# A nanobody on the helices and loops of a bacterial DNA alkylation repair protein

The surface covered by this nanobody is a patch of helices bordered by loops on a bacterial DNA alkylation repair protein. The helices offer mostly nonpolar side chains, while the loops carry several charged ones.

Target sequence, possibly one domain of the protein: MARHPQPRRARASVVPFVYLLPDHINPAAIEASCLALIRRPERFAKTAVGWILREMSRHNELLVKQFLDRNIQYFSAESLNNAAKYFDKDTRSHYRALRRS

Starting nanobody: QVQLVETGGGLVQPGGSLKLSCAASGSTSSLFFMGWYRQAPGKQRELVATMDIYGFYISEDSVKGRFTISRDNAKNTVYLQMNSLKPEDTAVYYCNADSRYDPGLQYWGQGTQVTVSS

Every structure and binding effect described here is computed, not measured. Residues are numbered sequentially along each chain, without an antibody scheme, and belong to the binder unless assigned to the target. Each candidate is built on and compared with the current lead, the best design so far.

## 1. Asp52→Asn, Ser99→Pro, Leu105→Arg

Combining Asp52→Asn in CDR2 with Ser99→Pro and Leu105→Arg in CDR3 gives a candidate that underperforms the starting design in silico. Of the original residues, only Asp52 makes a steady contact, a hydrogen bond to target Ser33. No reliable pose emerges, and a disturbed bond cannot be distinguished from a reshaped CDR3 as the cause.

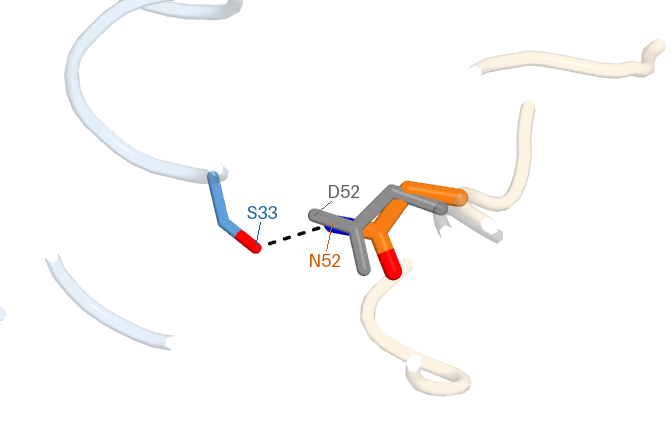
Asp52→Asn beside target Ser33, with the old side chain gray, the new one orange and the target blue. In every panel, a dashed line is a polar contact in that particular model; some don't hold up in repeat predictions, and the text doesn't count them.

## 2. Asp52→Pro

Asp52→Pro alone also underperforms in silico. Proline cannot supply the side-chain hydrogen bond to target Ser33, and it constrains the backbone. Either could explain why the binder's placement becomes uncertain.

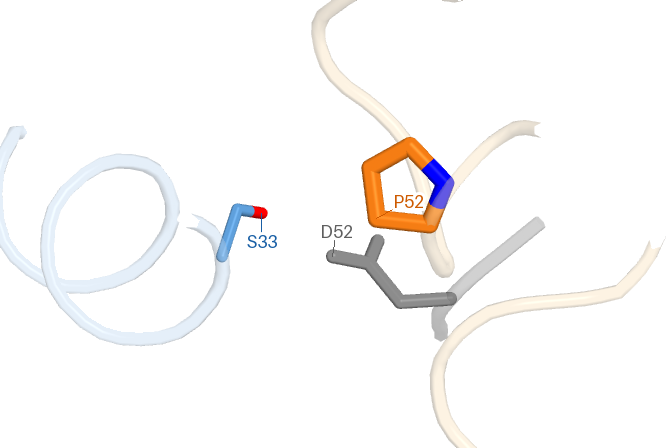
Asp52→Pro next to target Ser33.

## 3. Tyr57→Met

With Tyr57→Met in CDR2, the nanobody underperforms the current lead in silico. The tyrosine rests against Val15 in a target loop. Flexible methionine may replace that ring poorly, though no dependable pose confirms this.

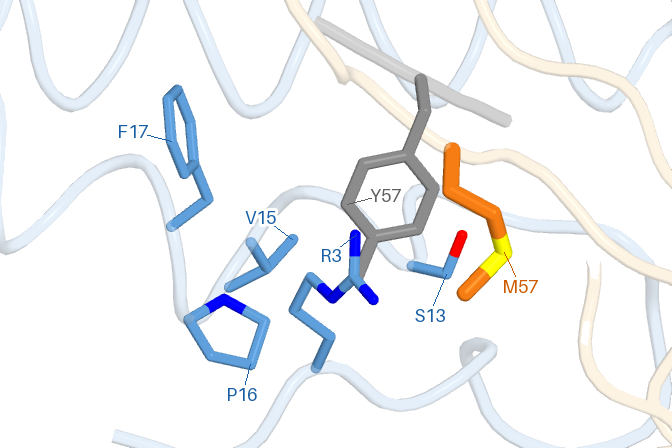
Tyr57→Met near target Ser13, Val15, Pro16 and Phe17.

## 4. Asp52→Ser, Phe56→Ile, Tyr57→Glu

The CDR2 mutations Asp52→Ser, Phe56→Ile and Tyr57→Glu together roughly match the current lead in silico and are not kept. Serine preserves the hydrogen bond to target Ser33. Whereas Phe56 lies against target Phe17, Ile25, Ile30, Ser33 and Ile52, isoleucine meets only Ser33 of that group, and Glu57 just grazes target Arg9.

The pose shifts, parting Phe33 from target Arg40 and Ile58 from target Ala45. In possible compensation, Phe32 reaches target Ala32 and Ser33, and Tyr37 hydrogen-bonds to target Glu42.

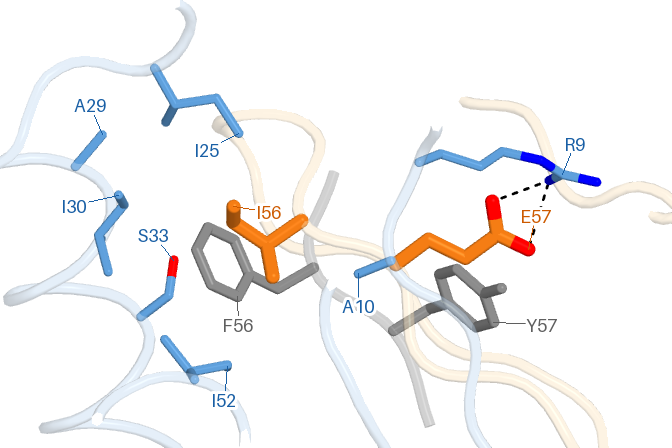
Phe56→Ile and Tyr57→Glu with target Arg9, Ile25, Ile30, Ser33 and Ile52.

## 5. Ile58→Leu

Ile58→Leu in CDR2 outperforms the starting design in silico and becomes the current lead. Isoleucine contacts target Val14, Leu37, Phe44 and Ala45; leucine, in a shifted pose, settles against target Leu37, Phe44 and Ala48. Moving the side chain's branch outward may fit this nonpolar patch better.

Elsewhere, Phe32 gains target Ala32 and Ser33, and Tyr37 gains target Phe44. Packing is lost between Phe33 and target Arg40, Tyr54 and target Ala32, and Phe56 and target Ile30.

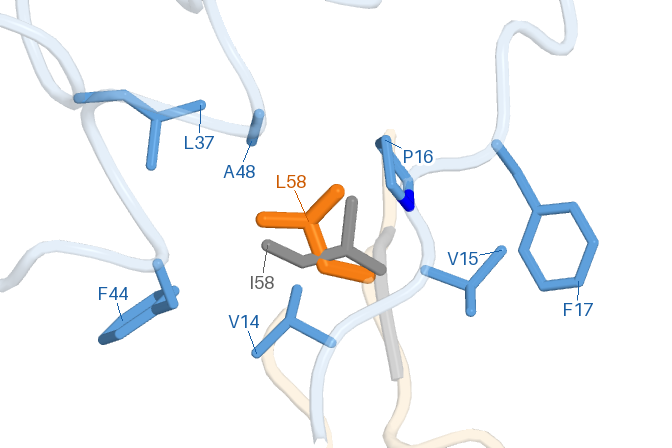
Ile58→Leu among target Val14, Leu37, Phe44 and Ala48, with the old binder laid onto the new pose.

## 6. Phe56→Ala, Asp98→Gly, Pro103→Ile

A candidate carrying Phe56→Ala in CDR2 with Asp98→Gly and Pro103→Ile in CDR3 greatly underperforms in silico. In the current lead, Phe56 touches target Phe17 and Ile52, Asp98 forms a salt bridge with target Arg40, and Pro103 leans on target Arg39. Removing both a ring and a charge pair is plausibly costly, but the new pose is unreliable and no mutation can be singled out.

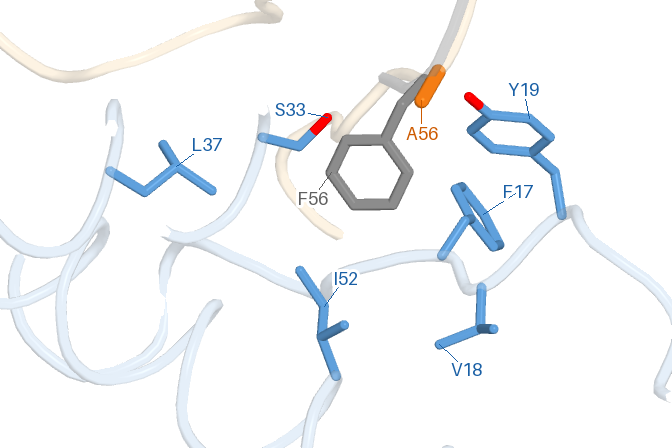
Phe56→Ala near target Phe17 and Ile52, with the candidate laid onto the earlier pose.

## 7. Tyr57→Ile

Tyr57→Ile underperforms the current lead by a wide margin in silico. Tyr57 has no steady target contact at this stage, and the candidate has no trustworthy pose, so contacts do not explain the loss.

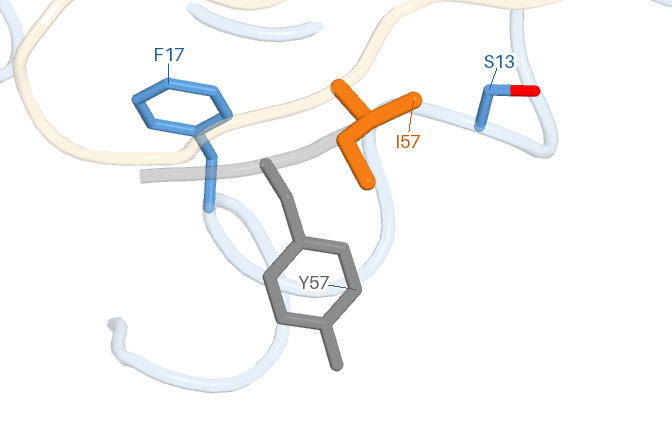
Tyr57→Ile with target Ser13 and Phe17.

## 8. Tyr54→Trp

After Tyr54→Trp in CDR2, the design underperforms heavily in silico. Tyrosine lies against Ala29 on a target helix. The larger indole may not fit there, although the candidate cannot be placed well enough to show a clash.

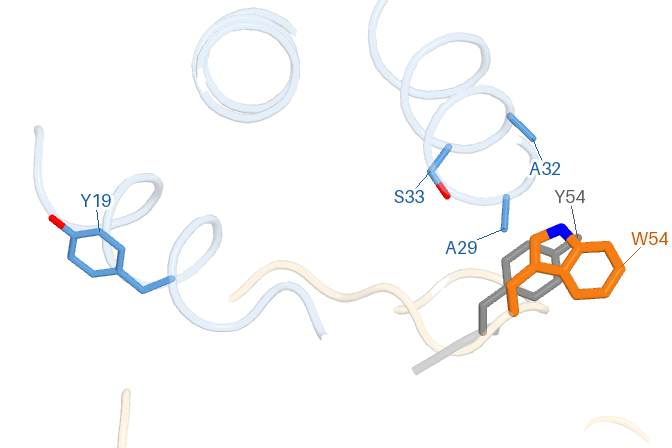
Tyr54→Trp beside target Tyr19, Ala29, Ala32 and Ser33.

## 9. Pro103→Leu

Pro103→Leu in CDR3 performs about level with the current lead in silico and is not adopted. Leucine keeps proline's contact with target Arg39 and extends to target Leu35. Meanwhile Phe56 loses target Phe17, which may cancel the benefit.

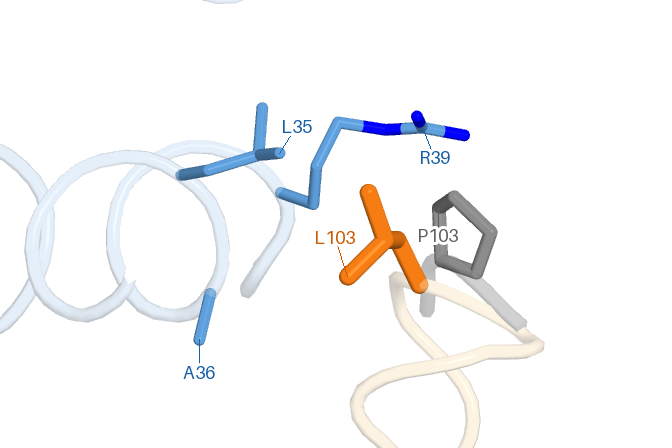
Pro103→Leu with target Leu35, Ala36 and Arg39, the old binder laid onto the new pose.

## 10. Tyr54→Ile, Ser59→Leu, Pro103→Trp

Together, Tyr54→Ile, Ser59→Leu and Pro103→Trp underperform sharply in silico. Beforehand, Tyr54 meets target Ala29, Ser59 of CDR2 brushes target Ser13, and Pro103 meets target Arg39. Loss of the tyrosine or added bulk at the other sites could be responsible; there is no credible pose to consult.

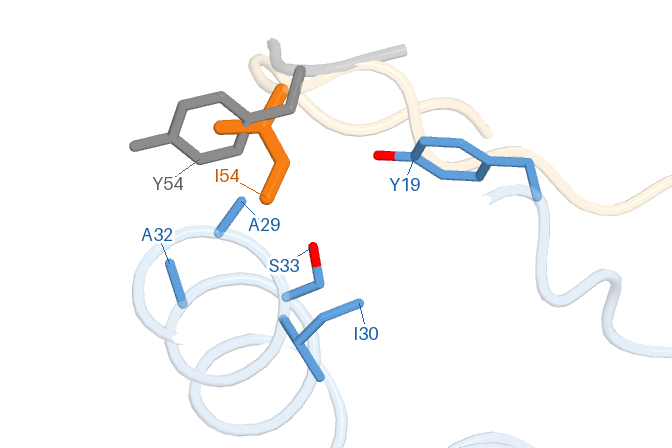
Tyr54→Ile near target Ala29, Ala32 and Ser33, with the candidate laid onto the earlier pose.

## 11. Tyr54→Val, Phe56→Ile, Gln106→Tyr

The combination of Tyr54→Val, Phe56→Ile and Gln106→Tyr strongly underperforms in silico. It removes the CDR2 rings that cover target Ala29, Phe17 and Ile52, along with the CDR3 glutamine that hydrogen-bonds to target Arg40 and Glu42. The resulting pose is uncertain, and both nonpolar and polar losses may contribute.

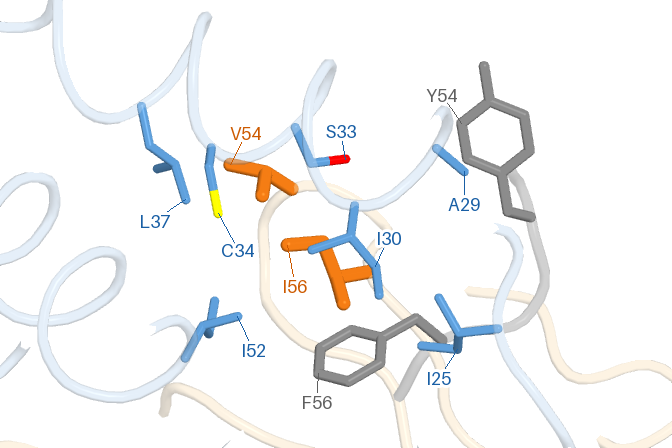
Phe56→Ile and Tyr54→Val among target Ala29, Ser33, Leu37 and Ile52.

## 12. Leu58→Tyr

In silico, Leu58→Tyr underperforms the current lead severely. Leucine nestles against target Leu37, Phe44 and Ala48, while the tyrosine candidate finds no convincing pose. A patch that accepts isoleucine and favors leucine probably has little room for a rigid ring with a polar tip.

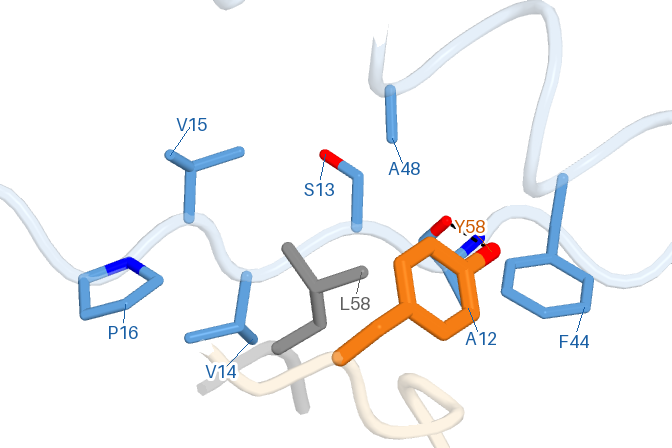
Leu58→Tyr near target Val14, Phe44 and Ala48.

## 13. Tyr57→Glu

On its own, Tyr57→Glu greatly underperforms in silico. With no steady contact for the tyrosine and no reliable pose for the glutamate, the cause is unclear. Candidate 4 tolerates this mutation amid different CDR2 residues, suggesting that its effect depends on its neighbors.

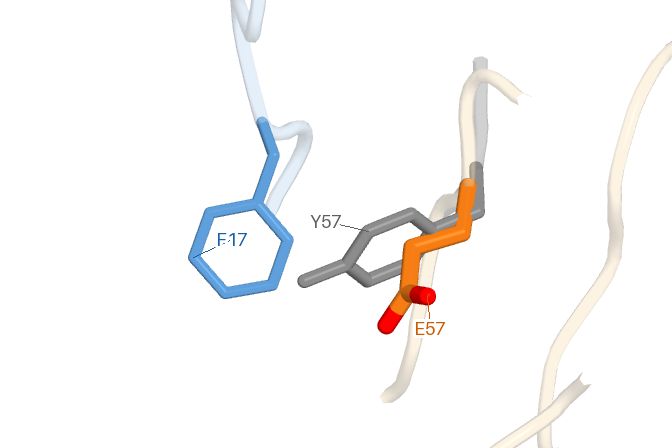
Tyr57→Glu near target Phe17, with the candidate laid onto the earlier pose.

## 14. Tyr54→Val

The single mutation Tyr54→Val underperforms by a large margin in silico. Short, branched valine may fail to cover target Ala29 as tyrosine does, though its placement is uncertain. This mutation could suffice to explain candidate 11, without showing that the others there are harmless.

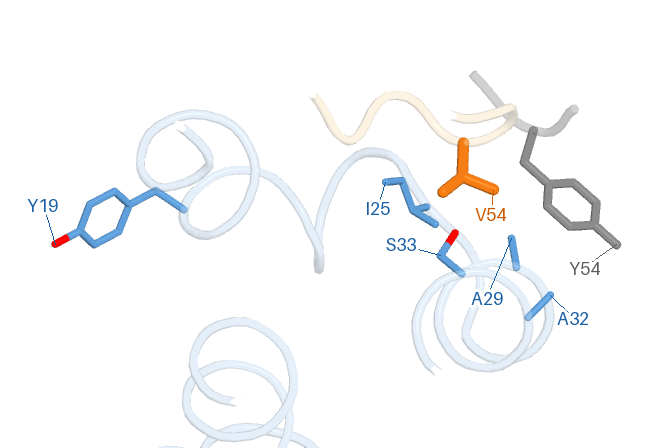
Tyr54→Val with target Tyr19, Ile25, Ala29, Ala32 and Ser33.

## 15. Tyr54→Phe

With Tyr54→Phe, the candidate underperforms steeply in silico. Phenylalanine retains the ring that meets target Ala29 and lacks only the hydroxyl, yet yields no dependable pose. The hydroxyl therefore seems to matter, but the current lead shows no hydrogen bond from it to the target that would explain why.

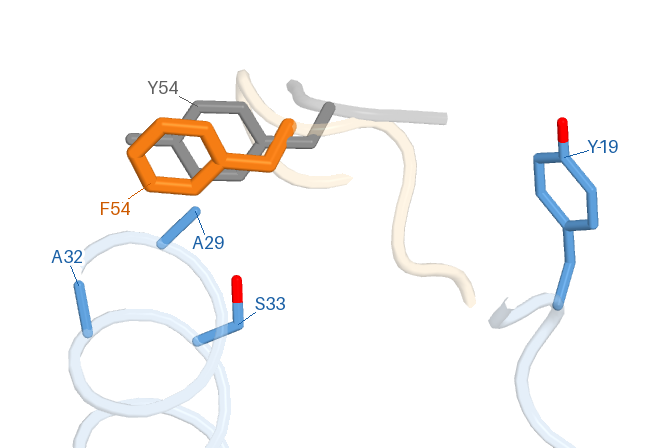
Tyr54→Phe beside target Tyr19, Ala29, Ala32 and Ser33.

## 16. Thr50→Ile, Phe56→Leu, Tyr57→Ile

Thr50→Ile, Phe56→Leu and Tyr57→Ile, all in CDR2, jointly outperform the current lead in silico and are carried forward. Ile50 reaches target Phe44, where threonine has no steady contact, and position 56 trades target Phe17 and Ile52 for target Pro16. Unlike the disengaged tyrosine, Ile57 rests on target Val15 and shares a backbone-to-backbone hydrogen bond with it.

Further backbone bonds join Ser59 to target Ser13 and Asp61 to target Arg11, and Asp61 also hydrogen-bonds to target Ser13. The pattern resembles β-strand pairing, which isoleucine generally favors. Yet Tyr57→Ile alone is very costly in candidate 7, so the gain appears to depend on one or both accompanying mutations.

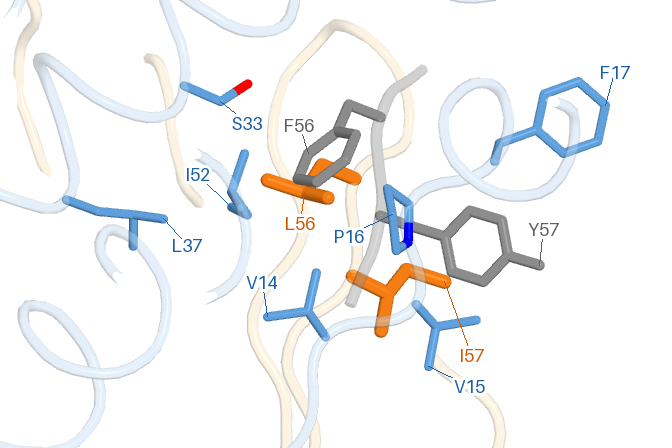
Phe56→Leu and Tyr57→Ile with target Val15, Pro16, Phe17 and Ile52.

## 17. Pro103→Leu

Made on this background, Pro103→Leu outperforms in silico and joins the current lead. Proline contacts only target Arg39; leucine adds target Leu35 and a backbone hydrogen bond to that arginine. Candidate 9 lacks this bond and loses a contact elsewhere, which may explain the different outcomes.

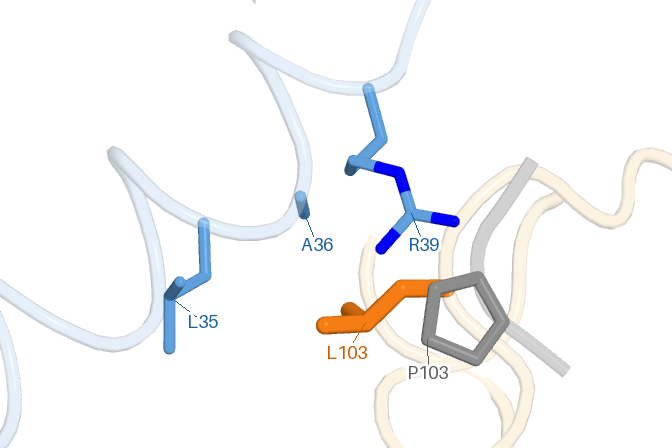
Pro103→Leu beside target Leu35, Ala36 and Arg39.

## 18. Leu56→Arg, Leu103→Ala, Gly104→Ser

The candidate with Leu56→Arg, Leu103→Ala and Gly104→Ser underperforms drastically in silico. Leu56 only skims target Pro16, Ser33, Leu37 and Ile52, but arginine would bring charge into these largely nonpolar surroundings. Alanine probably forfeits Leu103's packing against target Leu35 and Arg39, and serine may restrict the loop where Gly104 grazes that arginine. The pose is unreliable, and these possibilities cannot be separated.

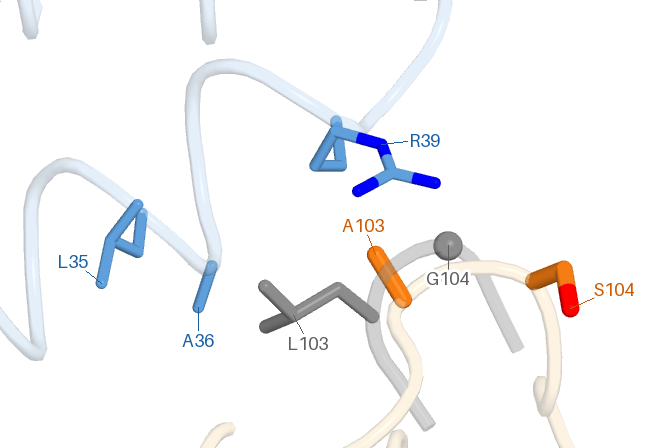
Leu103→Ala and Gly104→Ser near target Leu35, Ala36 and Arg39, with the candidate laid onto the earlier pose.

## 19. Phe32→Leu

Phe32→Leu in CDR1 underperforms the current lead in silico. Phenylalanine spans target Ala32, Ser33 and Ala36, of which leucine retains only the first. Binder Phe33 gains target Ser33, but Ile50 loses target Phe44. A broad ring seems better suited to this stretch of small helical side chains.

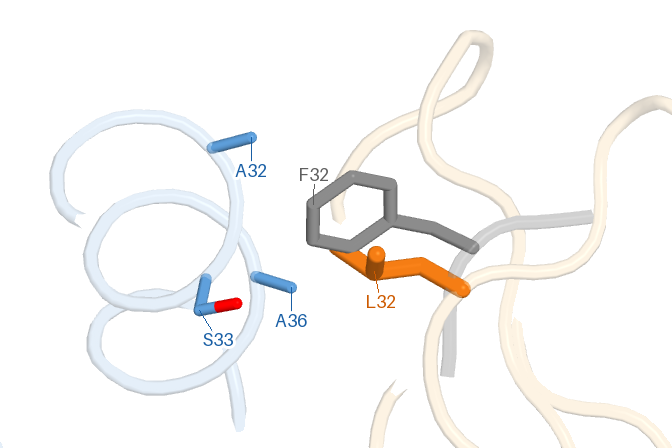
Phe32→Leu against target Ala32, Ser33 and Ala36.

## The resulting design

Candidate 17 is the best overall. Carrying Thr50→Ile, Phe56→Leu, Tyr57→Ile, Ile58→Leu and Pro103→Leu, it far outperforms the starting nanobody in silico, and its interface is predicted with confidence.

Final sequence: QVQLVETGGGLVQPGGSLKLSCAASGSTSSLFFMGWYRQAPGKQRELVAIMDIYGLILSEDSVKGRFTISRDNAKNTVYLQMNSLKPEDTAVYYCNADSRYDLGLQYWGQGTQVTVSS

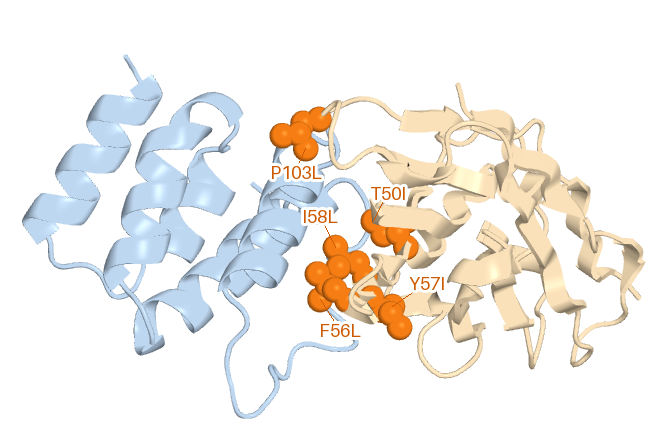
The whole final complex, with the target pale blue, the binder pale orange and side chains that differ from the start as orange spheres.

## What this target wants from a binder

The predictions favor a nonpolar center around target Phe44, covered by framework Tyr37 and Leu47 and by CDR2 Ile50 and Leu58. At position 58, leucine is preferred to isoleucine and strongly to tyrosine. Along the target helix, they favor the ring of Phe32, with Phe33 beside it, and tyrosine specifically at position 54, over target Ala29. Leu103 extends this cover to target Leu35, though its benefit appears only with the remodeled CDR2.

The favored polar contacts are a hydrogen bond from position 52 to target Ser33 and a network around target Arg40, comprising the Asp98 salt bridge and hydrogen bonds from Tyr37, Asn96 and Gln106. No candidate isolates the value of that network.

The predictions argue against proline at 52, replacing Tyr54, shrinking Phe32 to leucine and mutating position 57 alone. They favor keeping Ile50, Leu56 and Ile57 as a set, the combination with which the binder's backbone pairs with the target loop.